The starting design was an antibody Fv modelled against the helices and neighbouring strands of an HTH arsR-type domain-containing protein from Actinomycetes. All structures and binding changes described here were computed, not observed experimentally.

Target: MGHGIDTADSATTRERLEAVGTADVAATLQALATPSRLRILAHLQEGPCSVGDLAEAVGMETSACSHQLRLLRNLGLVSGERHGRSIVYALYDNHVAELLDQALHHVEHLRLGLRDTPAAVAEDAPAGP

Starting Fv: VH: EVQLVQSGAEVKKPGASVKVSCKASGYTFLLASIHWVRQAPGQGLEWIGGINPFLREAVYRRKFQGRVTMTADTSTSTVYMELSSLRSEDTAVYYCARESLDAPLDVWGQGTLVTVSS VL: DVQVTQSPSSLSASVGDRVTITCRSSQSLLDSDDDSELSWYLHKPGKAPQLLIYEISKRASGVPDRFSGSGSGTDFTLTISSLQPEDFATYYCMQHYWDEITFGQGTKVEIK

This is the structural model for those sequences.
Amino acid sequence: MGHGIDTADSATTRERLEAVGTADVAATLQALATPSRLRILAHLQEGPCSVGDLAEAVGMETSACSHQLRLLRNLGLVSGERHGRSIVYALYDNHVAELLDQALHHVEHLRLGLRDTPAAVAEDAPAGP
Amino acid sequence: EVQLVQSGAEVKKPGASVKVSCKASGYTFLLASIHWVRQAPGQGLEWIGGINPFLREAVYRRKFQGRVTMTADTSTSTVYMELSSLRSEDTAVYYCARESLDAPLDVWGQGTLVTVSS
Amino acid sequence: DVQVTQSPSSLSASVGDRVTITCRSSQSLLDSDDDSELSWYLHKPGKAPQLLIYEISKRASGVPDRFSGSGSGTDFTLTISSLQPEDFATYYCMQHYWDEITFGQGTKVEIK
């Protein structure tokens, strides 16, 4: 009994991936695989931001930042709202923030694991219990 | 290599509809929007609209709103543009073009001539 | 209601000449926090358009370094530093504003 109370929530990860669309999930992850886009998303976790302020914060030309924001918006990773003559960008929702947090958390844990378990101890020596 | 291959030329009467296809290959289809641009004889380039295949959302130039529909078929990596209530001024070459992660409208289809005549 | 106006509408030049084409947008890229970008395209009869410059000044892959773009605000320039025979074409600027695209009217460059 590895399923939730609601039968719709009992599907395996594989079943959910097929139902949602494996290509769609892969495209989402591929969009994150660029340092400049990661820096943009990380800054937006701190709060909504205009194109000009974001470009300055991440060290990009404004037109380049604008291009990246359009691509991120087209892939459902950020949203923009017009406030008068300016557009204020934010992360699309909390799921994008959680995705970024989990990616960071994983990398941080790998580094902590390496510091806590020296590589020389972890290689071929232990016959286990 | 990245390619956009469009359907063949069409001849239509005023009041009819035309549906032009654009088959994409050589890249991840969901990562790029496809835009439609036309050129009437003796005229410049005119943007019609674009479709985001990931979000399944289209944006149309206001002039075409209500007459144009853009759709995407992910299983065949193909986008379609349908233009209805055709008039003689809709005679043009219609292009599809890709907005990639690197550059806007960087790869174009070969063009589809649509002729609207009585 | 963004309008993009090119000048001149046509010009004649000789091989080796420096050619300058100007694009003016009714919507400033710097006057607002709007999400917009300017690009330049080359178009020859019977061929698909070809991207030359994007993000105001970046050359697309394979574009010779004789092509350069510059500008800010509402005024943008495409420069061909030494015109070649294959550069005979119509040139378009394009503004990408949010989800919408607007082309200039085009500039026809003729070789004398």

Binder residues carry the prefix H: (heavy chain) or L: (light chain), and target residues have none. Numbering is sequential along each chain. H:L30, H:L31 and H:F54 covered a largely nonpolar patch around A27 and L75, while H:L101 touched L71. H:E99 and L:E37 formed salt bridges with R70, as L:D35 and L:D99 did with R73. L:W98 lay against R73, G80, I87 and Y89. Each variant was built on, and compared with, the best design so far.

H:L30→K + H:L31→I + H:E99→D gave a poorer predicted binder. No reliable pose emerged, so disturbed packing near A27 and a shorter reach toward R70 remained only possible causes.

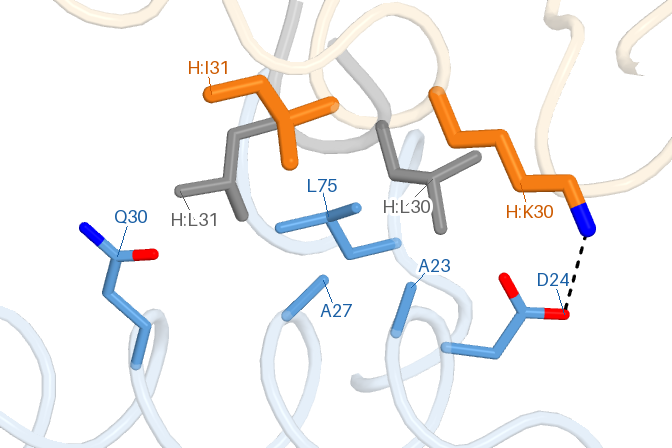
H:L30→K + H:L31→I near A23, A27 and L75, with old side chains gray, new ones orange and target residues blue. These views use one predicted model apiece and draw its polar contacts as dashes; some don't hold up in repeat predictions, and the text doesn't count them.

H:N52→S + L:H96→Y + L:W98→F was favored by the calculation and carried forward. H:S52 kept the hydrogen bond to the N74 backbone, and the smaller ring of L:F98 preserved the tryptophan's contacts. L:Y96 rested against R70 without the histidine's hydrogen bond. Elsewhere, L:D35 gained contact with V51 and L:D99 lost its salt bridge. These changes did not readily explain the improvement.

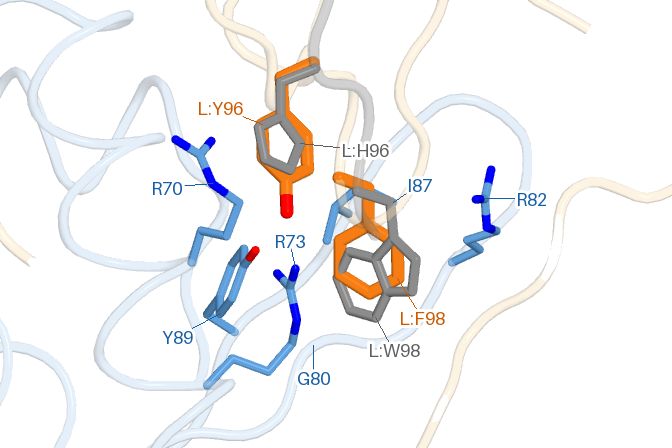
L:H96→Y + L:W98→F beside R70, R73, I87 and Y89.

L:S36→N + L:Y54→I was predicted to be damaging. L:N36 retained the backbone hydrogen bond to S66, while the framework isoleucine gave up a marginal contact with H67. The cost may have been indirect: although new hydrogen bonds formed elsewhere, L:E55 lost its bond to H67, and packing against V51 and Y89 diminished.

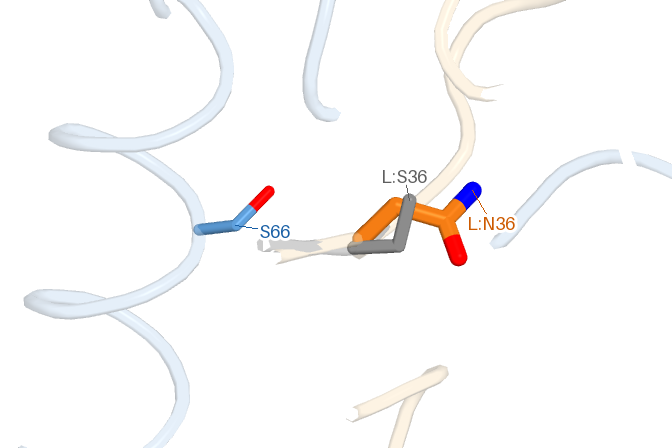
L:S36→N next to S66.

The calculation strongly disfavored L:D33→S + L:Y96→E + L:F98→E. The variant could not be placed with confidence. Glutamates might seem suited to R70 and R73, but they replaced rings that had lain against those arginines, and charge may have been a poor substitute for that packing.

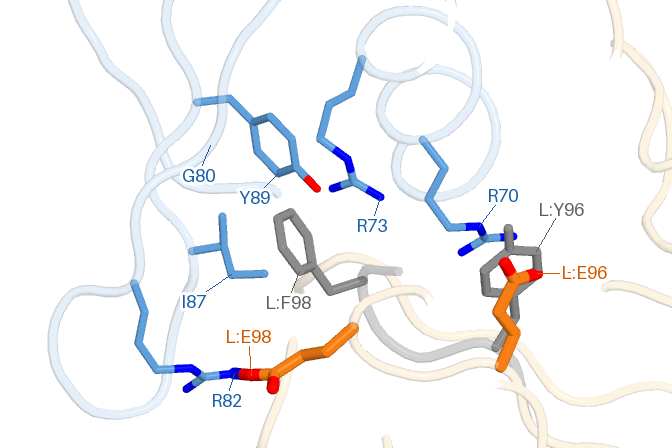
L:Y96→E + L:F98→E with R70, R73, I87 and Y89.

H:L101→F + H:D102→E produced a far better predicted binder, which became the best design so far. Where leucine had met only L71, H:F101 reached A31, R37, L71, L72 and L75, and its backbone hydrogen-bonded to Q68. The neighbouring H:S100 backbone gained a bond to H67. H:E102, like the aspartate, only grazed H67. The larger ring filling a mostly hydrophobic recess was therefore the likelier cause, although the substitutions were not tested separately.

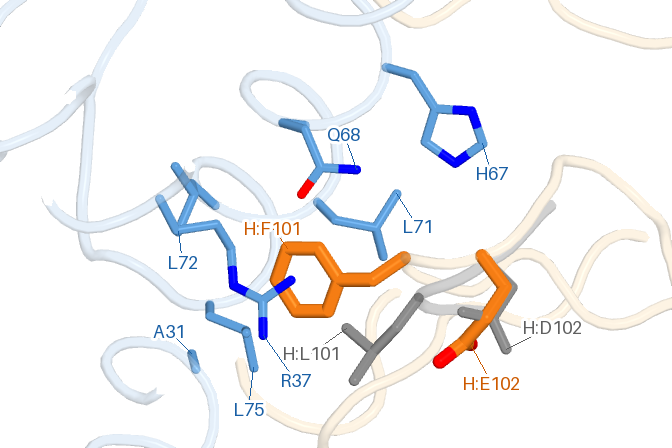
H:L101→F + H:D102→E among A31, R37, H67, L71, L72 and L75.

H:S100→T + H:L105→F + L:D33→N + L:E37→D was predicted to be advantageous, and all four substitutions were kept. The shorter L:D37 preserved the R70 salt bridge and exchanged its H67 contacts for packing against S63 and R70, while L:E55 gained hydrogen bonds to S63 and H67. L:N33 left R85 and S86 for S50. H:T100 kept the backbone bond to H67, and neither residue at H:105 steadily touched the target. No single substitution could be credited.

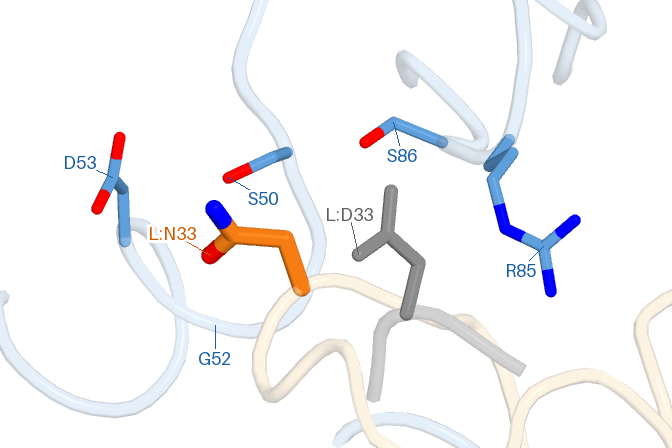
L:D33→N near S50, R85 and S86.

H:L31→I + H:S52→T + H:F54→Y was disfavored by the calculation. H:I31 lost the leucine's contacts with A31 and L75, and H:T52 lost the hydrogen bond to N74. H:Y54 bonded to T28 but no longer touched A27. Branching close to the backbone, or an added hydroxyl, may have spoiled the fit to this patch.

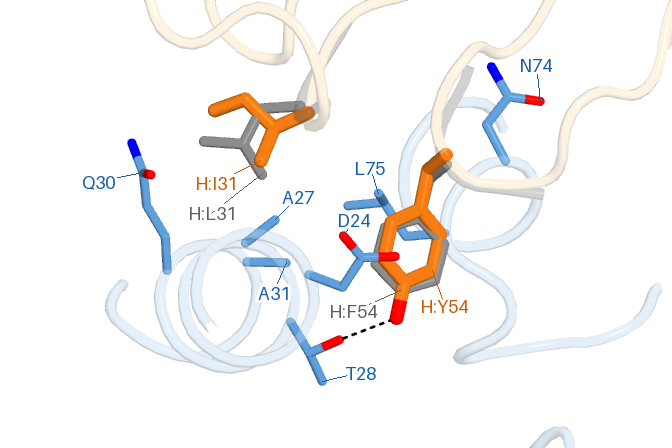
H:L31→I + H:F54→Y facing A27, T28, A31 and L75.

With H:L31→N + H:T100→I + L:I56→V, the Fv became a much poorer predicted binder. There was no dependable pose to inspect. Polar asparagine plausibly suited A27, A31 and L75 less well than leucine, though the substitutions beside H67 and S63 could also have contributed.

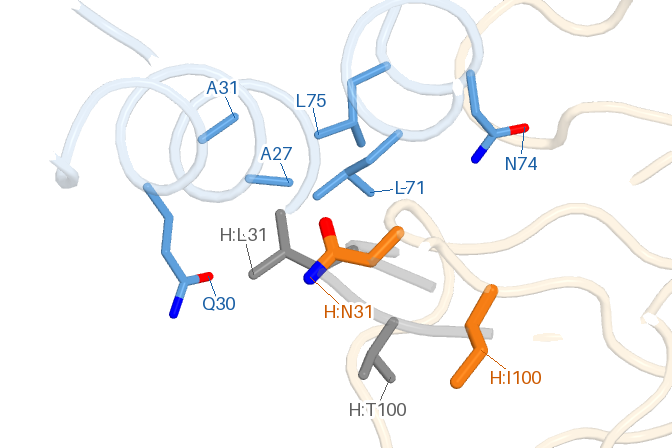
H:L31→N + H:T100→I with A27, A31, L71 and L75.

H:S52→N + H:F101→L + L:N33→D + L:F98→W was predicted to be highly damaging. All four substitutions restored starting residues, yet the complex could not be modelled reliably. Removing the H:F101 ring from its recess was a plausible, unconfirmed cause.

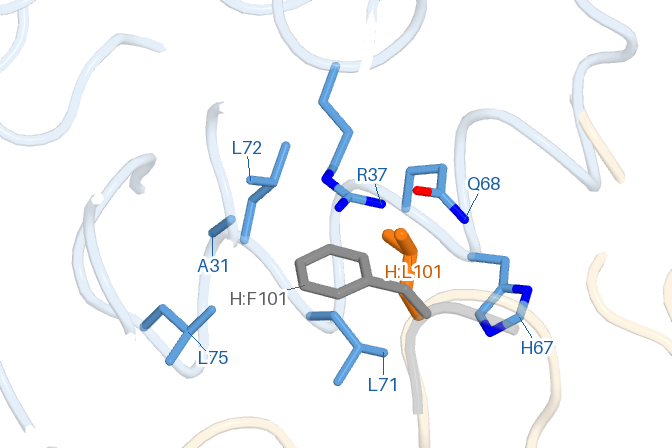
H:F101→L near R37, L71 and L75, with the variant superimposed on the earlier design's pose.

H:T100→S + L:F98→G yielded a poorer predicted binder. Serine maintained the backbone bond to H67. Glycine, lacking a side chain, gave up the packing against R73, G80, I87 and Y89, and the backbone bond to R73 also disappeared. This suggested that the ring both covered the surface and steadied its own loop.

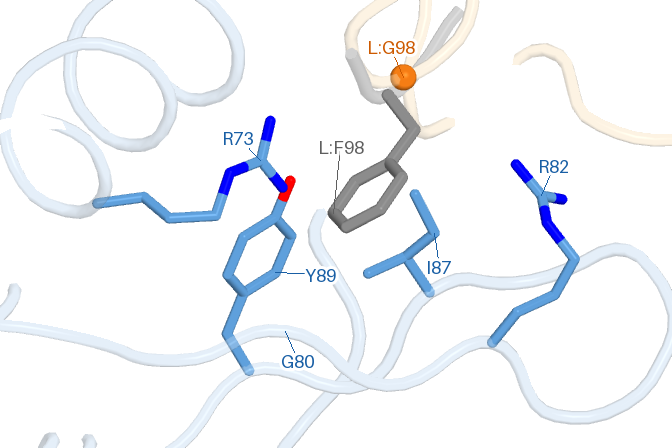
L:F98→G opposite R73, G80, I87 and Y89.

H:F101→L + L:D34→V + L:F98→W was heavily disfavored by the calculation. H:L101 held only R37 and L71, losing A31, Q68, L72 and L75. L:V34 gained contact with I87, and L:W98 covered the same residues as phenylalanine, though its backbone bond moved from R73 to R70. The underfilled recess seemed the main liability.

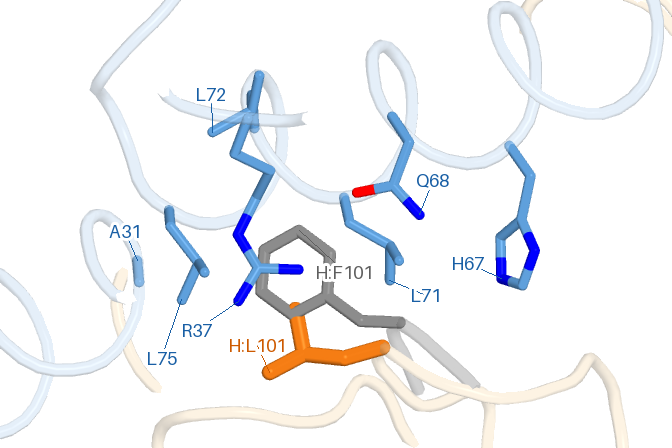
H:F101→L amid A31, R37, Q68, L71, L72 and L75.

H:F54→T + H:E102→H + L:F98→W made a far poorer predicted binder. The small threonine retained L75 but lost D24 and A27. H:H102 stayed at the margin of H67, and L:W98 kept the phenylalanine's contacts, while L:D37 lost its packing against S63 and R70. Reduced coverage at H:54 offered the most direct explanation.

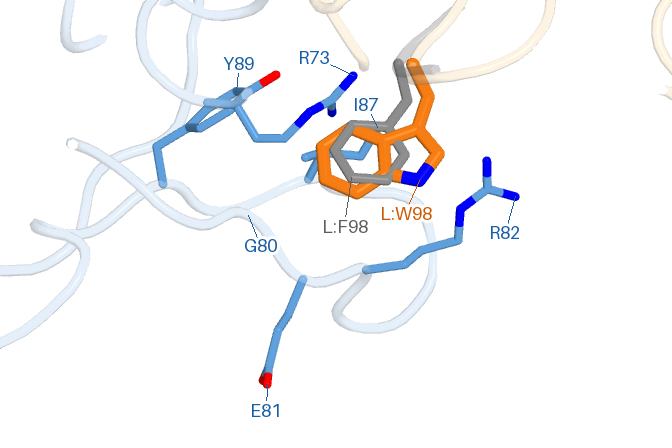
L:F98→W alongside R73, G80, E81, I87 and Y89.

The calculation disfavored H:T100→S + H:F105→L + L:L29→F + L:F98→W. H:S100 kept its backbone bond, and tryptophan added contact with R82. H:105 and L:29 made no lasting target contact before or after. However, L:D37 lost both its packing and its R70 salt bridge, perhaps because the substitutions shifted the loops.

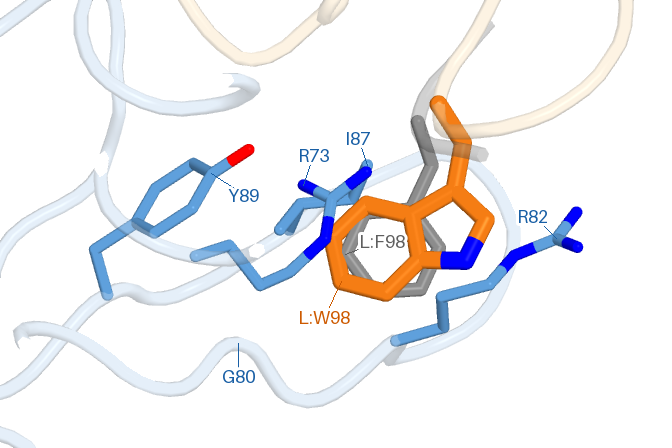
L:F98→W against R73, R82, I87 and Y89.

H:F54→L + H:T100→I + L:D37→T was predicted to be severely damaging. H:L54 no longer reached A27, and the neutral L:T37 touched S63 but lost R70, salt bridge included. H:I100 preserved the backbone bond to H67. Lost charge pairing and reduced nonpolar coverage may both have mattered.

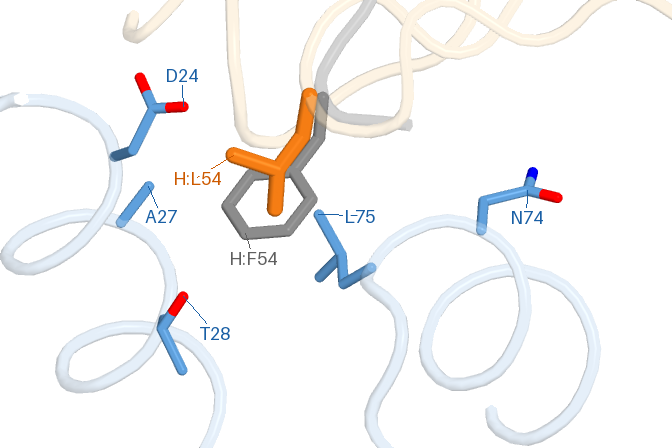
H:F54→L near D24, A27 and L75.

The best design overall, a far better predicted binder than the start, carried H:N52→S + H:S100→T + H:L101→F + H:D102→E + H:L105→F + L:D33→N + L:E37→D + L:H96→Y + L:W98→F. Its interface was modelled with confidence.

Final Fv: VH: EVQLVQSGAEVKKPGASVKVSCKASGYTFLLASIHWVRQAPGQGLEWIGGISPFLREAVYRRKFQGRVTMTADTSTSTVYMELSSLRSEDTAVYYCARETFEAPFDVWGQGTLVTVSS VL: DVQVTQSPSSLSASVGDRVTITCRSSQSLLDSNDDSDLSWYLHKPGKAPQLLIYEISKRASGVPDRFSGSGSGTDFTLTISSLQPEDFATYYCMQYYFDEITFGQGTKVEIK

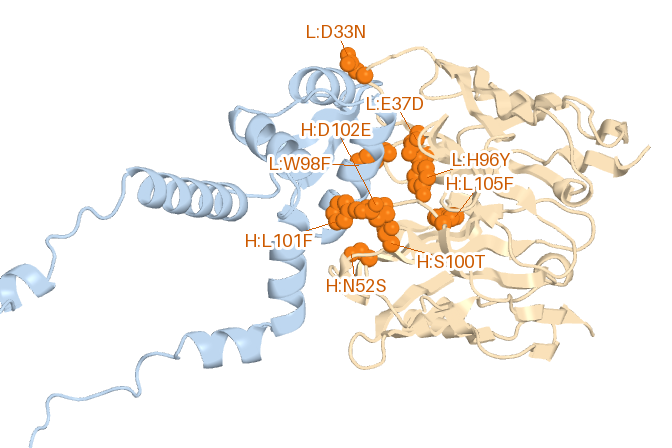
The final complex, with the target pale blue, the binder pale orange and side chains that differ from the start as orange spheres.

Substitutions were always combined, so preferences at individual positions remained inferences. The predictions favored phenylalanine at H:101 in the recess lined by A31, L71, L72 and L75, with leucine at H:31 and phenylalanine at H:54 covering the adjoining patch. They also favored serine at H:52 bonding to N74, and an aromatic ring, preferably phenylalanine, at L:98 against R73 and I87. Acidic side chains at H:99, L:37 and L:35 complemented R70 and R73 in the preferred design. Changes to avoid, according to the calculation, were shrinking these aromatic anchors, replacing the rings at L:96 and L:98 with acids, putting isoleucine or asparagine at H:31, and removing the charge at L:37.